# Side-chain swaps in an antibody Fv against a DUF4160 protein

The target was a bacterial DUF4160 domain-containing protein.

Target sequence: MPKYSFLKYGIEIRPNEHNHKGQMAHIHIYIHGEEVGSMFLNGELRDGKLKSKDMKIVRQYVLENADEFQALWNEYQNSAY

Starting Fv, numbered sequentially along each chain: VH: QVQLQQSGTELVMPGASVKMSCKASGYTSTRYAMHWVKQRPGQGLEWIGSIYTGSGSTSHNEKFKGKATLTVDESSSTAYMQLSSLTSEDSAVYFCSRSKTPLGPMYYWGQGTSVTVSS VL: DIVLTQSPAILSVSPGERVSFSCRASQNSDLPAHWYQQRTNESPRLIIKYAELLASGIPSRFSGSGSGTDFTLSINSVESEDIADYYCQQSFDDSLTFGGGTKLELK

Backbone model:
Amino acid sequence: MPKYSFLKYGIEIRPNEHNHKGQMAHIHIYIHGEEVGSMFLNGELRDGKLKSKDMKIVRQYVLENADEFQALWNEYQNSAY
Amino acid sequence: QVQLQQSGTELVMPGASVKMSCKASGYTSTRYAMHWVKQRPGQGLEWIGSIYTGSGSTSHNEKFKGKATLTVDESSSTAYMQLSSLTSEDSAVYFCSRSKTPLGPMYYWGQGTSVTVSS
Amino acid sequence: DIVLTQSPAILSVSPGERVSFSCRASQNSDLPAHWYQQRTNESPRLIIKYAELLASGIPSRFSGSGSGTDFTLSINSVESEDIADYYCQQSFDDSLTFGGGTKLELK
């Protein structure tokens, strides 16, 4: 499973979340190794709660990597076939 | 692989204006943030301003408001900076640099354009 | 206005030594600092992003750390090709700021 980490944050794109057709691409957010939520690749929080500082940092990182994350999301969708 | 090619050296007179260019190649996206950075001889890097090509929004270091005008021509993948009312303080190397988002790190840098304002 | 203060202004070292560069922000920014290397007569290049992530193609002897207002760049065994000026950079709202730089030179 690809997992991206920096500072106290972890980012994961899960290969088996694509059981529902049409689900928008998103990543899962970890702080100190504990999942705290998920975010769409446009930087909108999908679920969970983050402090304002953590949200700003994670959002910037996700936006910076959105194309790579989208490509990996698409690869997982094709592989789950 | 993005490459930023900047226009050539400028020798200009005080009070004149100069417009320099920064052309991107090897990258087909039209959405990016372009930054302009000043470096006087023997000095550090100083941010001038930025333009986001998607919206055309600009931001400037307060020191350079009224001095620098930033534009883009999306059809040619070229960013421009015009410096007005030149003085000897404007003699410097000017870099363009590019990030994927307005606040992200600057992944790509041009080779610099040297401007010398004659006395 | 946020000011990034880098110290010291000059680091003089021998090859193989460990060196650290300090960057301090005058205010807490919500975004981590990034680091750039500039060799003589060259353009800057990104070496560390988001305080601690190595940029593509950068040797593993470079590392970064810090948060809040204090950021550190380290080289664990200096090589001659590392002789350059080093700048930290931080974003705040809709503006960007560079530190004043630290020159790394050989003894």
């Amino acid at each position: 499973m690809p997992k991206y980490s920096f500072l106290k944050y972890g980012i994961e794109i899960r290969p088996n979340e694509h059981n529902h057709k049409g689900q928008m691409a998103h990543i899962h957010i970890y702080i100190h190794g504990e999942e705290v939520g998920s975010m769409f690749l446009n930087g909108e929080l999908r679920d969970g709660k983050l402090k304002s500082k953590d949200m700003k940092i994670v959002r910037q990182y996700v936006l910076e990597n959105a194309d790579e994350f989208q490509a990996l999301w698409n690869e997982y969708q094709n592989s789950a076939y | 692989q993005v490459q930023l090619q900047q226009s050539g050296t400028e020798l200009v007179m005080p009070g004149a204006s100069v417009k320099m260019s920064c052309k991107a190649s090897g990258y087909t996206s039209t959405r990016y943030a372009m930054h302009w950075v000043k470096q006087r001889p023997g000095q550090g890097l100083e941010w001038i301003g930025s333009i986001y090509t998607g919206s055309g929004s600009t931001s400037h270091n307060e020191k350079f408001k009224g001095k620098a005008t930033l534009t883009v021509d999306e059809s040619s993948s070229t960013a421009y900076m015009q410096l007005s009312s030149l003085t000897s303080e404007d003699s410097a190397v000017y870099f363009c640099s590019r990030s994927k988002t307005p606040l992200g790190p600057m992944y790509y840098w041009g080779q610099g354009t040297s401007v010398t304002v004659s006395s | 206005d946020i000011v990034l203060t880098q110290s010291p202004a000059i680091l003089s070292v021998s090859p193989g030594e460990r060196v650290s560069f300090s960057c301090r922000a005058s205010q807490n920014s919500d975004l981590p600092a990034h680091w750039y290397q500039q060799r003589t007569n060259e353009s800057p290049r990104l070496i560390i992003k988001y305080a601690e992530l190595l940029a593509s193609g950068i040797p593993s002897r470079f590392s970064g750390s810090g948060s809040g207002t204090d950021f550190t760049l380290s080289i664990n065994s200096v090589e001659s090709e590392d002789i350059a000026d080093y700048y930290c950079q931080q974003s705040f709202d809709d503006s960007l700021t560079f530190g004043g730089g630290t020159k790394l030179e050989l003894k």

All structures here were computed, and every binding outcome was judged from those models rather than measured.

## Design 1: light-chain Asp93Tyr

Light-chain Asp93, in CDR-L3, only grazed Lys56 on the target's helix. The swap replaced its small acid with a large aromatic ring.

The Asp93Tyr variant was predicted to bind worse than its parent, the starting design, which was kept. It could not be placed reliably on the target, so its contacts were unknown. Perhaps the rigid ring was hard to accommodate beside the lysine.

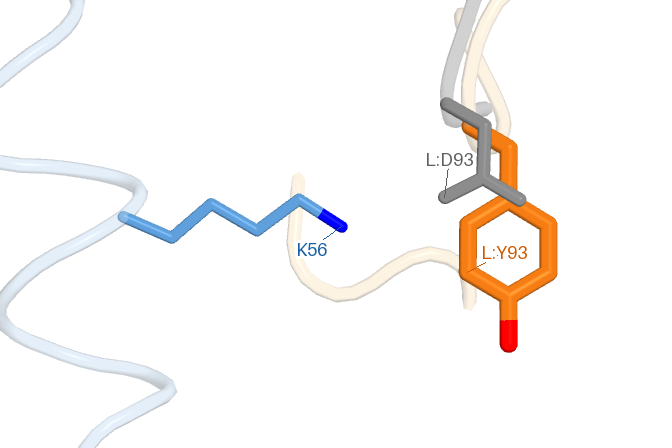
Light-chain Asp93Tyr near target Lys56, with the old side chain gray, the new one orange and the target blue. These views use one predicted model apiece and draw its polar contacts as dashes; the description keeps to bonds found in a majority of the models.

## Design 2: light-chain Asp93Tyr and Asp94Ser

The same tyrosine was paired with a swap at light-chain Asp94, which had no lasting contact with the target.

Should both be adopted, the models indicated, the target would be held far more weakly. The parent stayed. Again no dependable pose emerged. Since tyrosine alone had cost less, Asp94Ser apparently added harm, possibly by changing the loop's shape or charge.

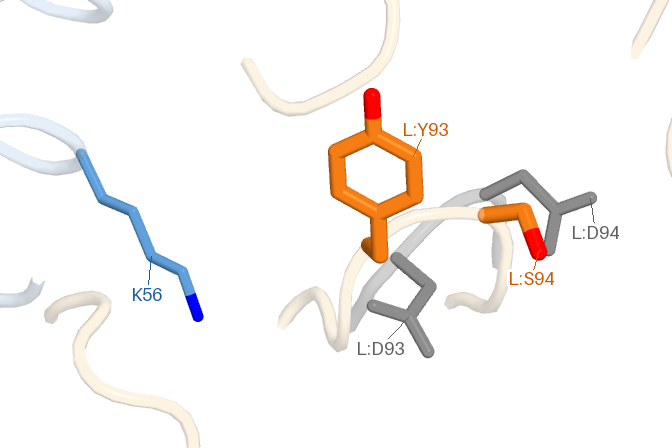
Light-chain Asp93Tyr and Asp94Ser, with target Lys56.

## Design 3: heavy-chain Gly104Asn and light-chain Glu52Arg

Heavy-chain Gly104, in CDR-H3, brushed target Gln60 and Glu64. Light-chain Glu52, in CDR-L2, lay against target Phe6 and Leu7 and hydrogen-bonded to the Leu7 backbone.

Against the parent, this variant lost heavily on predicted affinity and was dropped. Its position on the target was uncertain. Arginine cannot accept a hydrogen bond as glutamate does, and replacing glycine restricts a loop's backbone, so either swap could have been responsible.

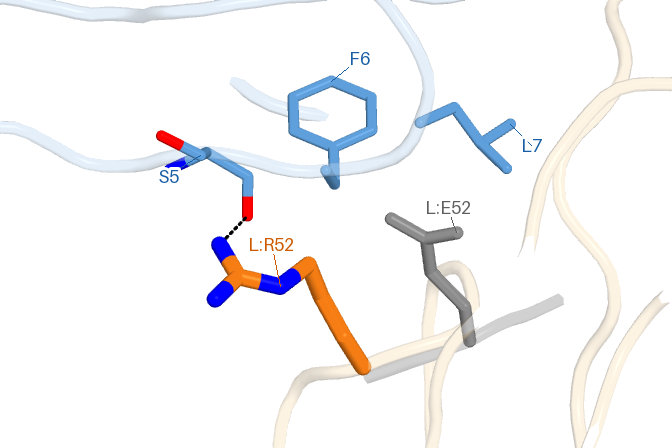
Light-chain Glu52Arg, with target Ser5, Phe6 and Leu7.

## Design 4: heavy-chain Pro105Asn and light-chain Ser95Pro

Heavy-chain Pro105 rested against target Glu64, while light-chain Ser95 made no regular contact. CDR-H3 thus gave up a proline and CDR-L3 acquired one.

In this binder, the pair boosted predicted binding, and the variant became the parent. Neither new residue touched the target consistently, but contacts shifted elsewhere. Light-chain Asp30 gained a salt bridge to target Lys8, light-chain Leu31 met target Lys53, and light-chain Tyr50 hydrogen-bonded to the target's Gln60 backbone. Heavy-chain Thr101 lost its hydrogen bonds to target Gln60 and Glu64, as did heavy-chain Tyr107 to Glu64. Altered loop stiffness may have reseated the Fv in favor of the light chain, though neither swap could be credited alone.

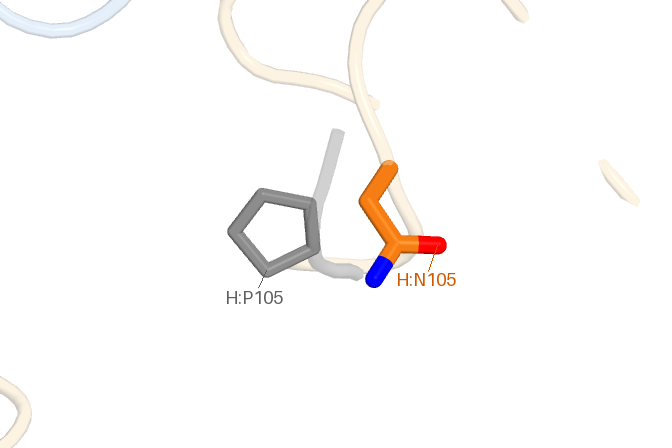
Heavy-chain Pro105Asn, with the old binder laid onto the new pose and no target residue near enough to draw.

## Design 5: light-chain Pro32Val and Ser91Thr

Light-chain Pro32, in CDR-L1, nestled against target Leu7 and Ile57. Light-chain Ser91, in CDR-L3, hydrogen-bonded to target Gln60 through both backbone and side chain.

With these swaps present, the binder's hold was expected to loosen greatly, so the parent was retained. Val32 kept only the Leu7 contact, and Thr91 scarcely reached Gln60. Light-chain Leu31 came away from target Lys53 and Ile57, although light-chain Phe92 picked up target Lys56. Both new side chains branch close to the backbone, and either may have upset a snug fit against the helix.

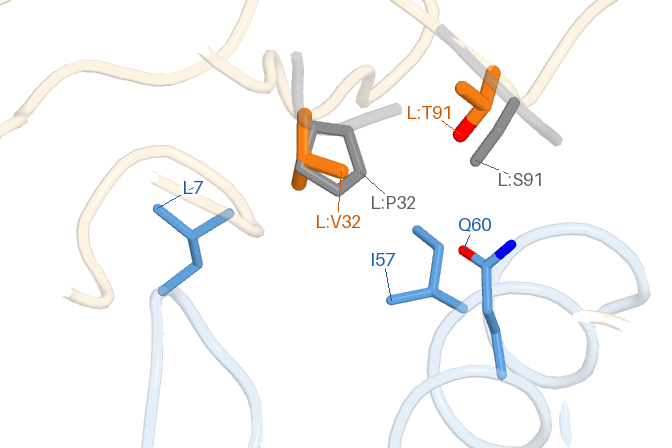
Light-chain Pro32Val and Ser91Thr, with target Leu7, Ile57 and Gln60.

## Design 6: light-chain Asp93Leu

In the current parent, light-chain Asp93 formed a salt bridge with target Lys56. Leucine offered a similar branching pattern without charge.

The Asp93Leu variant was predicted to bind better and became the parent. Leu93 lay against Lys56, while the backbone of light-chain Phe92 lost its hydrogen bond to that lysine. Lysine has a long hydrocarbon stem, and covering it may have been worth more than a salt bridge competing with water. Tyrosine's result on the earlier parent suggested that shape mattered too.

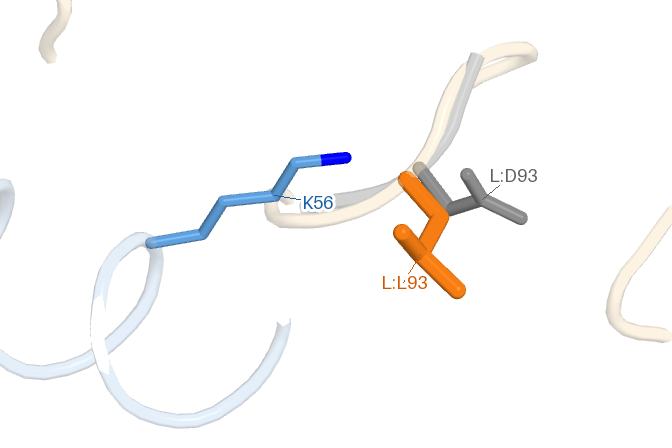
Light-chain Asp93Leu, with target Lys56.

## Design 7: heavy-chain Thr101His and Asn105Gln

Both positions lay in CDR-H3. Heavy-chain Thr101 sat against target Leu63 and Glu64, and heavy-chain Asn105 made only glancing contact with target Gln60.

Were these swaps adopted, the target was predicted to be held more weakly, and they were set aside. His101 kept only Leu63, while the longer Gln105 hydrogen-bonded to Glu64. The heavy-chain Leu103 backbone also bonded to Gln60. However, light-chain Asp30 traded its salt bridge with target Lys8 for contact with Lys53, and light-chain Ala51 left target Leu7. The new hydrogen bonds apparently did not repay these losses.

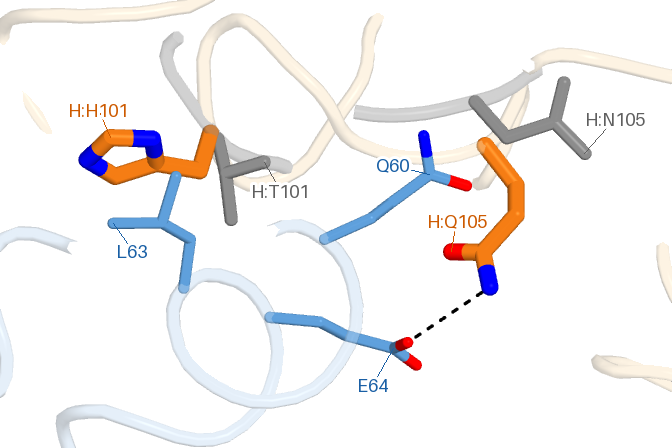
Heavy-chain Thr101His and Asn105Gln, with target Gln60, Leu63 and Glu64.

## Design 8: light-chain Glu52Asp

Light-chain Glu52 still touched target Phe6 and Leu7 and bonded to the Leu7 backbone. Aspartate preserved the charge on a shorter side chain.

Against the parent, Glu52Asp lost badly on computed affinity and was not kept. Asp52 retained the hydrogen bond and the Phe6 contact but no longer packed against Leu7. Charge alone was therefore insufficient, and glutamate's extra methylene probably let it bond and pack at once.

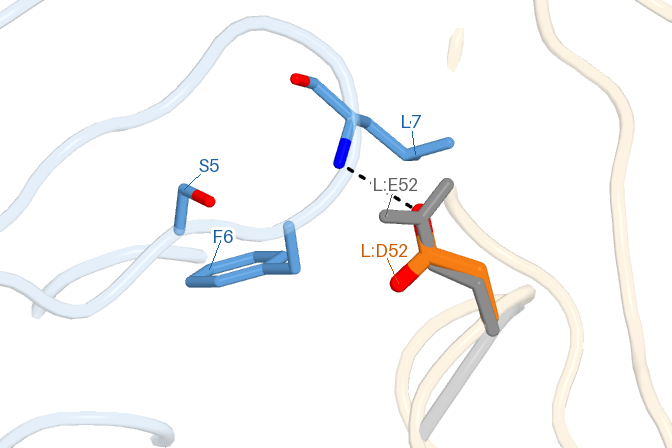
Light-chain Glu52Asp, with target Ser5, Phe6 and Leu7.

## Design 9: light-chain Ser29Gln

Light-chain Ser29, in CDR-L1, hydrogen-bonded through its backbone to target Lys53. Glutamine was also polar, but longer.

In this binder, Ser29Gln sharply reduced predicted binding, leaving the parent unchanged. The models settled on no trustworthy arrangement. Glutamine has the same backbone groups, so the effect was probably indirect: the small serine may have supported the loop shape that presented them.

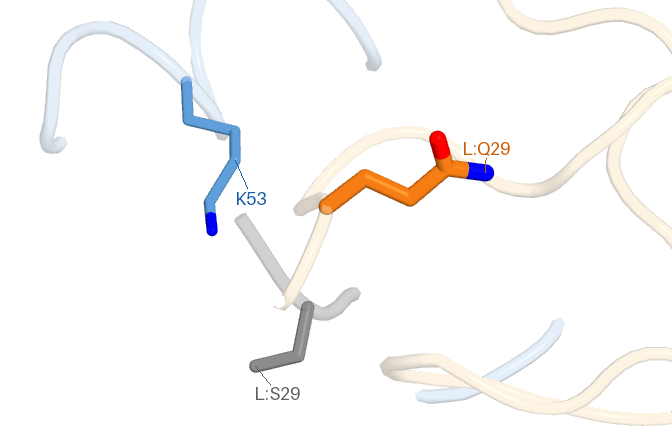
Light-chain Ser29Gln, with the variant laid onto the parent's pose beside target Lys53.

## Design 10: heavy-chain Thr101Ser and light-chain Leu31Ile

Heavy-chain Thr101 contacted target Leu63 and Glu64, and light-chain Leu31 leaned on target Lys53 and Ile57. One swap removed a methyl group and the other moved a branch point.

With both present, the predicted hold loosened greatly, and the parent stood. No reliable pose was found. These conservative swaps may have disturbed close packing at opposite ends of the helical patch, but their effects could not be separated.

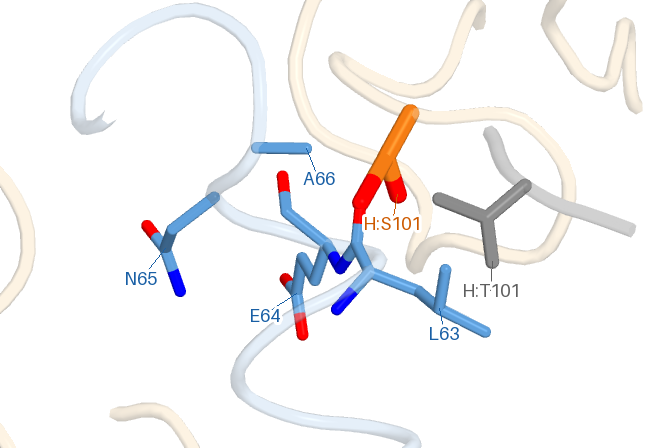
Heavy-chain Thr101Ser, with target Leu63, Glu64, Asn65 and Ala66.

## Design 11: heavy-chain Tyr52Ser and light-chain Ala55Glu

Neither heavy-chain Tyr52, in CDR-H2, nor light-chain Ala55, in CDR-L2, made sustained contact with the target.

This variant was predicted to bind better and took over as the parent. The new residues also stayed clear of the target. Elsewhere, heavy-chain Tyr107 and the heavy-chain Asn105 backbone hydrogen-bonded to target Glu64. The heavy-chain Leu103 backbone bonded to target Gln60, while light-chain Tyr50 lost its bond to the Gln60 backbone. A better-seated CDR-H3 may have produced the gain, but the contacts did not reveal how either swap brought that about.

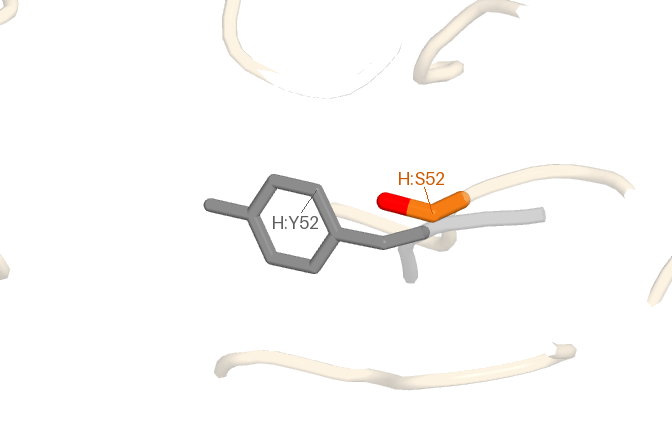
Heavy-chain Tyr52Ser, with no target residue near enough to draw.

## Design 12: light-chain Ser29Val

The backbone of light-chain Ser29 still bonded to target Lys53. This time the replacement was compact, branched and nonpolar.

Should Ser29Val be adopted, the models suggested, the target would be held far more weakly. Serine stayed. As with glutamine, the binder could not be placed with confidence. Two such different replacements faring poorly suggested that the loop depended on serine's small size or its hydroxyl.

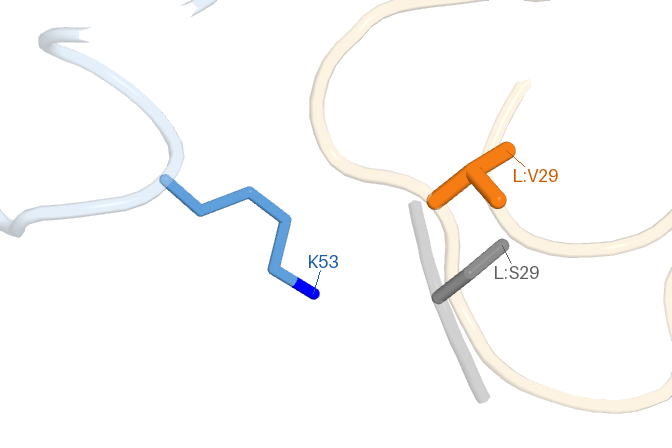
Light-chain Ser29Val, with the variant laid onto the parent's pose beside target Lys53.

## Design 13: light-chain Ala51Trp and Phe92Tyr

Light-chain Ala51 touched target Leu7, and light-chain Phe92 lay across target Ile57 and Gln60. Both swaps added bulk.

Against the parent, the variant lost by a wide margin on predicted affinity and was discarded. Trp51 spread over target Phe6, Leu7, Tyr9 and Ile57. Tyr92 shifted to target Lys53 and Lys56, bonding to the latter through its backbone, and light-chain Tyr50 gained packing with target Glu64. Meanwhile, light-chain Leu31 lost Lys53 and Ile57, and heavy-chain Leu103 lost its bond to Gln60. The added bulk, from either swap or both, seemed to displace well-fitted contacts.

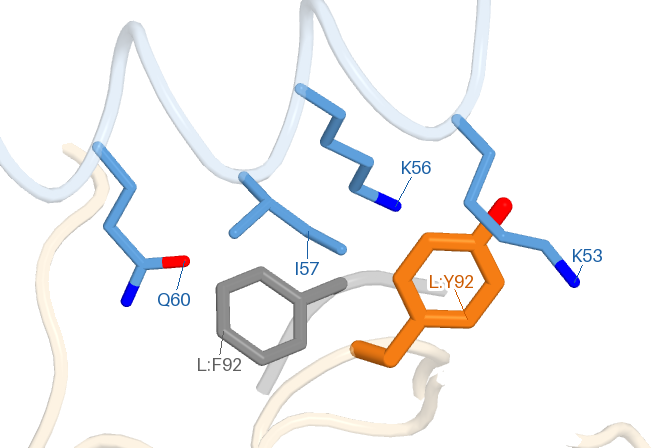
Light-chain Phe92Tyr, with target Lys53, Lys56, Ile57 and Gln60.

## Design 14: light-chain Ala51Ser

The methyl group of light-chain Ala51 rested on target Leu7. Serine added only a hydroxyl.

In this binder, Ala51Ser greatly reduced predicted binding and was not carried forward. Ser51 hardly met Leu7. Light-chain Asp30 lost its salt bridge to target Lys8, and the backbones of light-chain Ser91 and heavy-chain Leu103 lost their bonds to target Gln60. A hydroxyl probably suited this hydrophobic spot poorly. Together with the tryptophan variant, this pointed to a site for something both small and nonpolar.

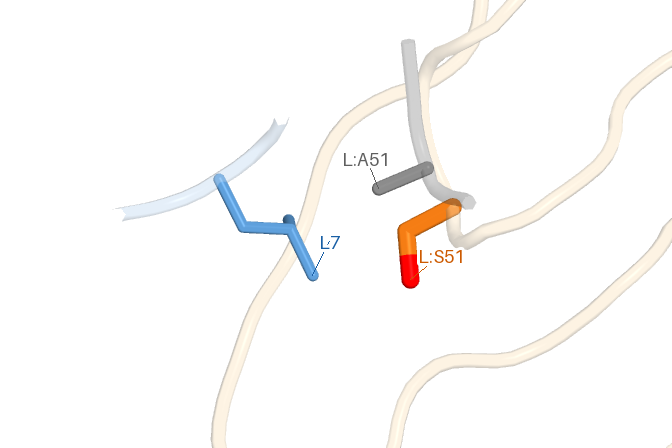
Light-chain Ala51Ser, with target Leu7.

## Design 15: light-chain Tyr50Leu and Glu52Ala

Light-chain Tyr50 packed against target Phe6 and Tyr61 and hydrogen-bonded to Glu64 and the Tyr61 backbone. Light-chain Glu52 maintained its contacts with target Phe6 and Leu7, including the backbone bond.

With both swaps present, the hold was predicted to loosen greatly, and the parent remained. No convincing pose resulted. Neither new side chain could hydrogen-bond, and the aromatic ring was gone, so CDR-L2 probably lost much of its grip. The share due to Tyr50Leu was unknown.

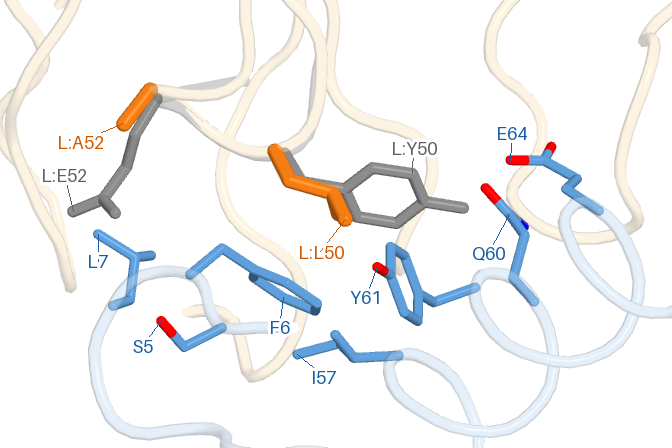
Light-chain Tyr50Leu and Glu52Ala, with the variant laid onto the parent's pose beside target residues including Phe6, Leu7, Tyr61 and Glu64.

## The resulting Fv

Design 11 was the best overall, with a confidently modelled interface and far better predicted binding than the start. It carried heavy-chain Tyr52Ser and Pro105Asn and light-chain Ala55Glu, Asp93Leu and Ser95Pro.

Final sequence: VH: QVQLQQSGTELVMPGASVKMSCKASGYTSTRYAMHWVKQRPGQGLEWIGSISTGSGSTSHNEKFKGKATLTVDESSSTAYMQLSSLTSEDSAVYFCSRSKTPLGNMYYWGQGTSVTVSS VL: DIVLTQSPAILSVSPGERVSFSCRASQNSDLPAHWYQQRTNESPRLIIKYAELLESGIPSRFSGSGSGTDFTLSINSVESEDIADYYCQQSFLDPLTFGGGTKLELK

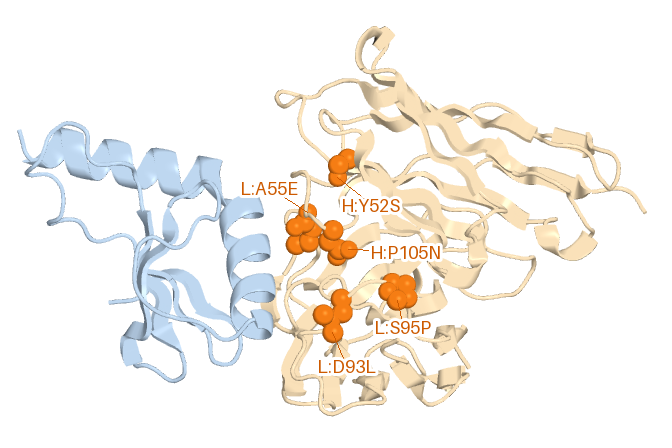
The whole final complex, with the target pale blue, the binder pale orange and side chains that differ from the start as orange spheres.

## What this target wants from a binder

The predictions favored a close fit to two neighboring patches. At target Phe6, Leu7 and Lys8, they favored a small nonpolar alanine at light-chain 51 and a full-length glutamate at light-chain 52. The preferred models also had light-chain Asp30 pairing with Lys8, and light-chain Tyr50 and Leu53 spanning target Phe6 and Tyr61.

Along the helical patch from target Lys53 to Glu64, they favored serine at light-chain 29 and leucine at light-chain 93, against the target's Lys56. Light-chain Leu31, Pro32 and Phe92 covered target Ile57, light-chain Ser91 bonded to target Gln60, and heavy-chain Thr101 packed on target Leu63 and Glu64, although these residues were only changed in pairs. The heavy-chain Leu103 and Asn105 backbones and Tyr107 supplied further hydrogen bonds to Gln60 and Glu64.

The predictions argued against tyrosine at light-chain 93, bulk or polarity at 51, a shorter or differently charged residue at 52, and larger side chains at 29. Even conservative swaps within the packed contacts fared poorly, while the predicted gains came from the edge of the interface and from residues outside it.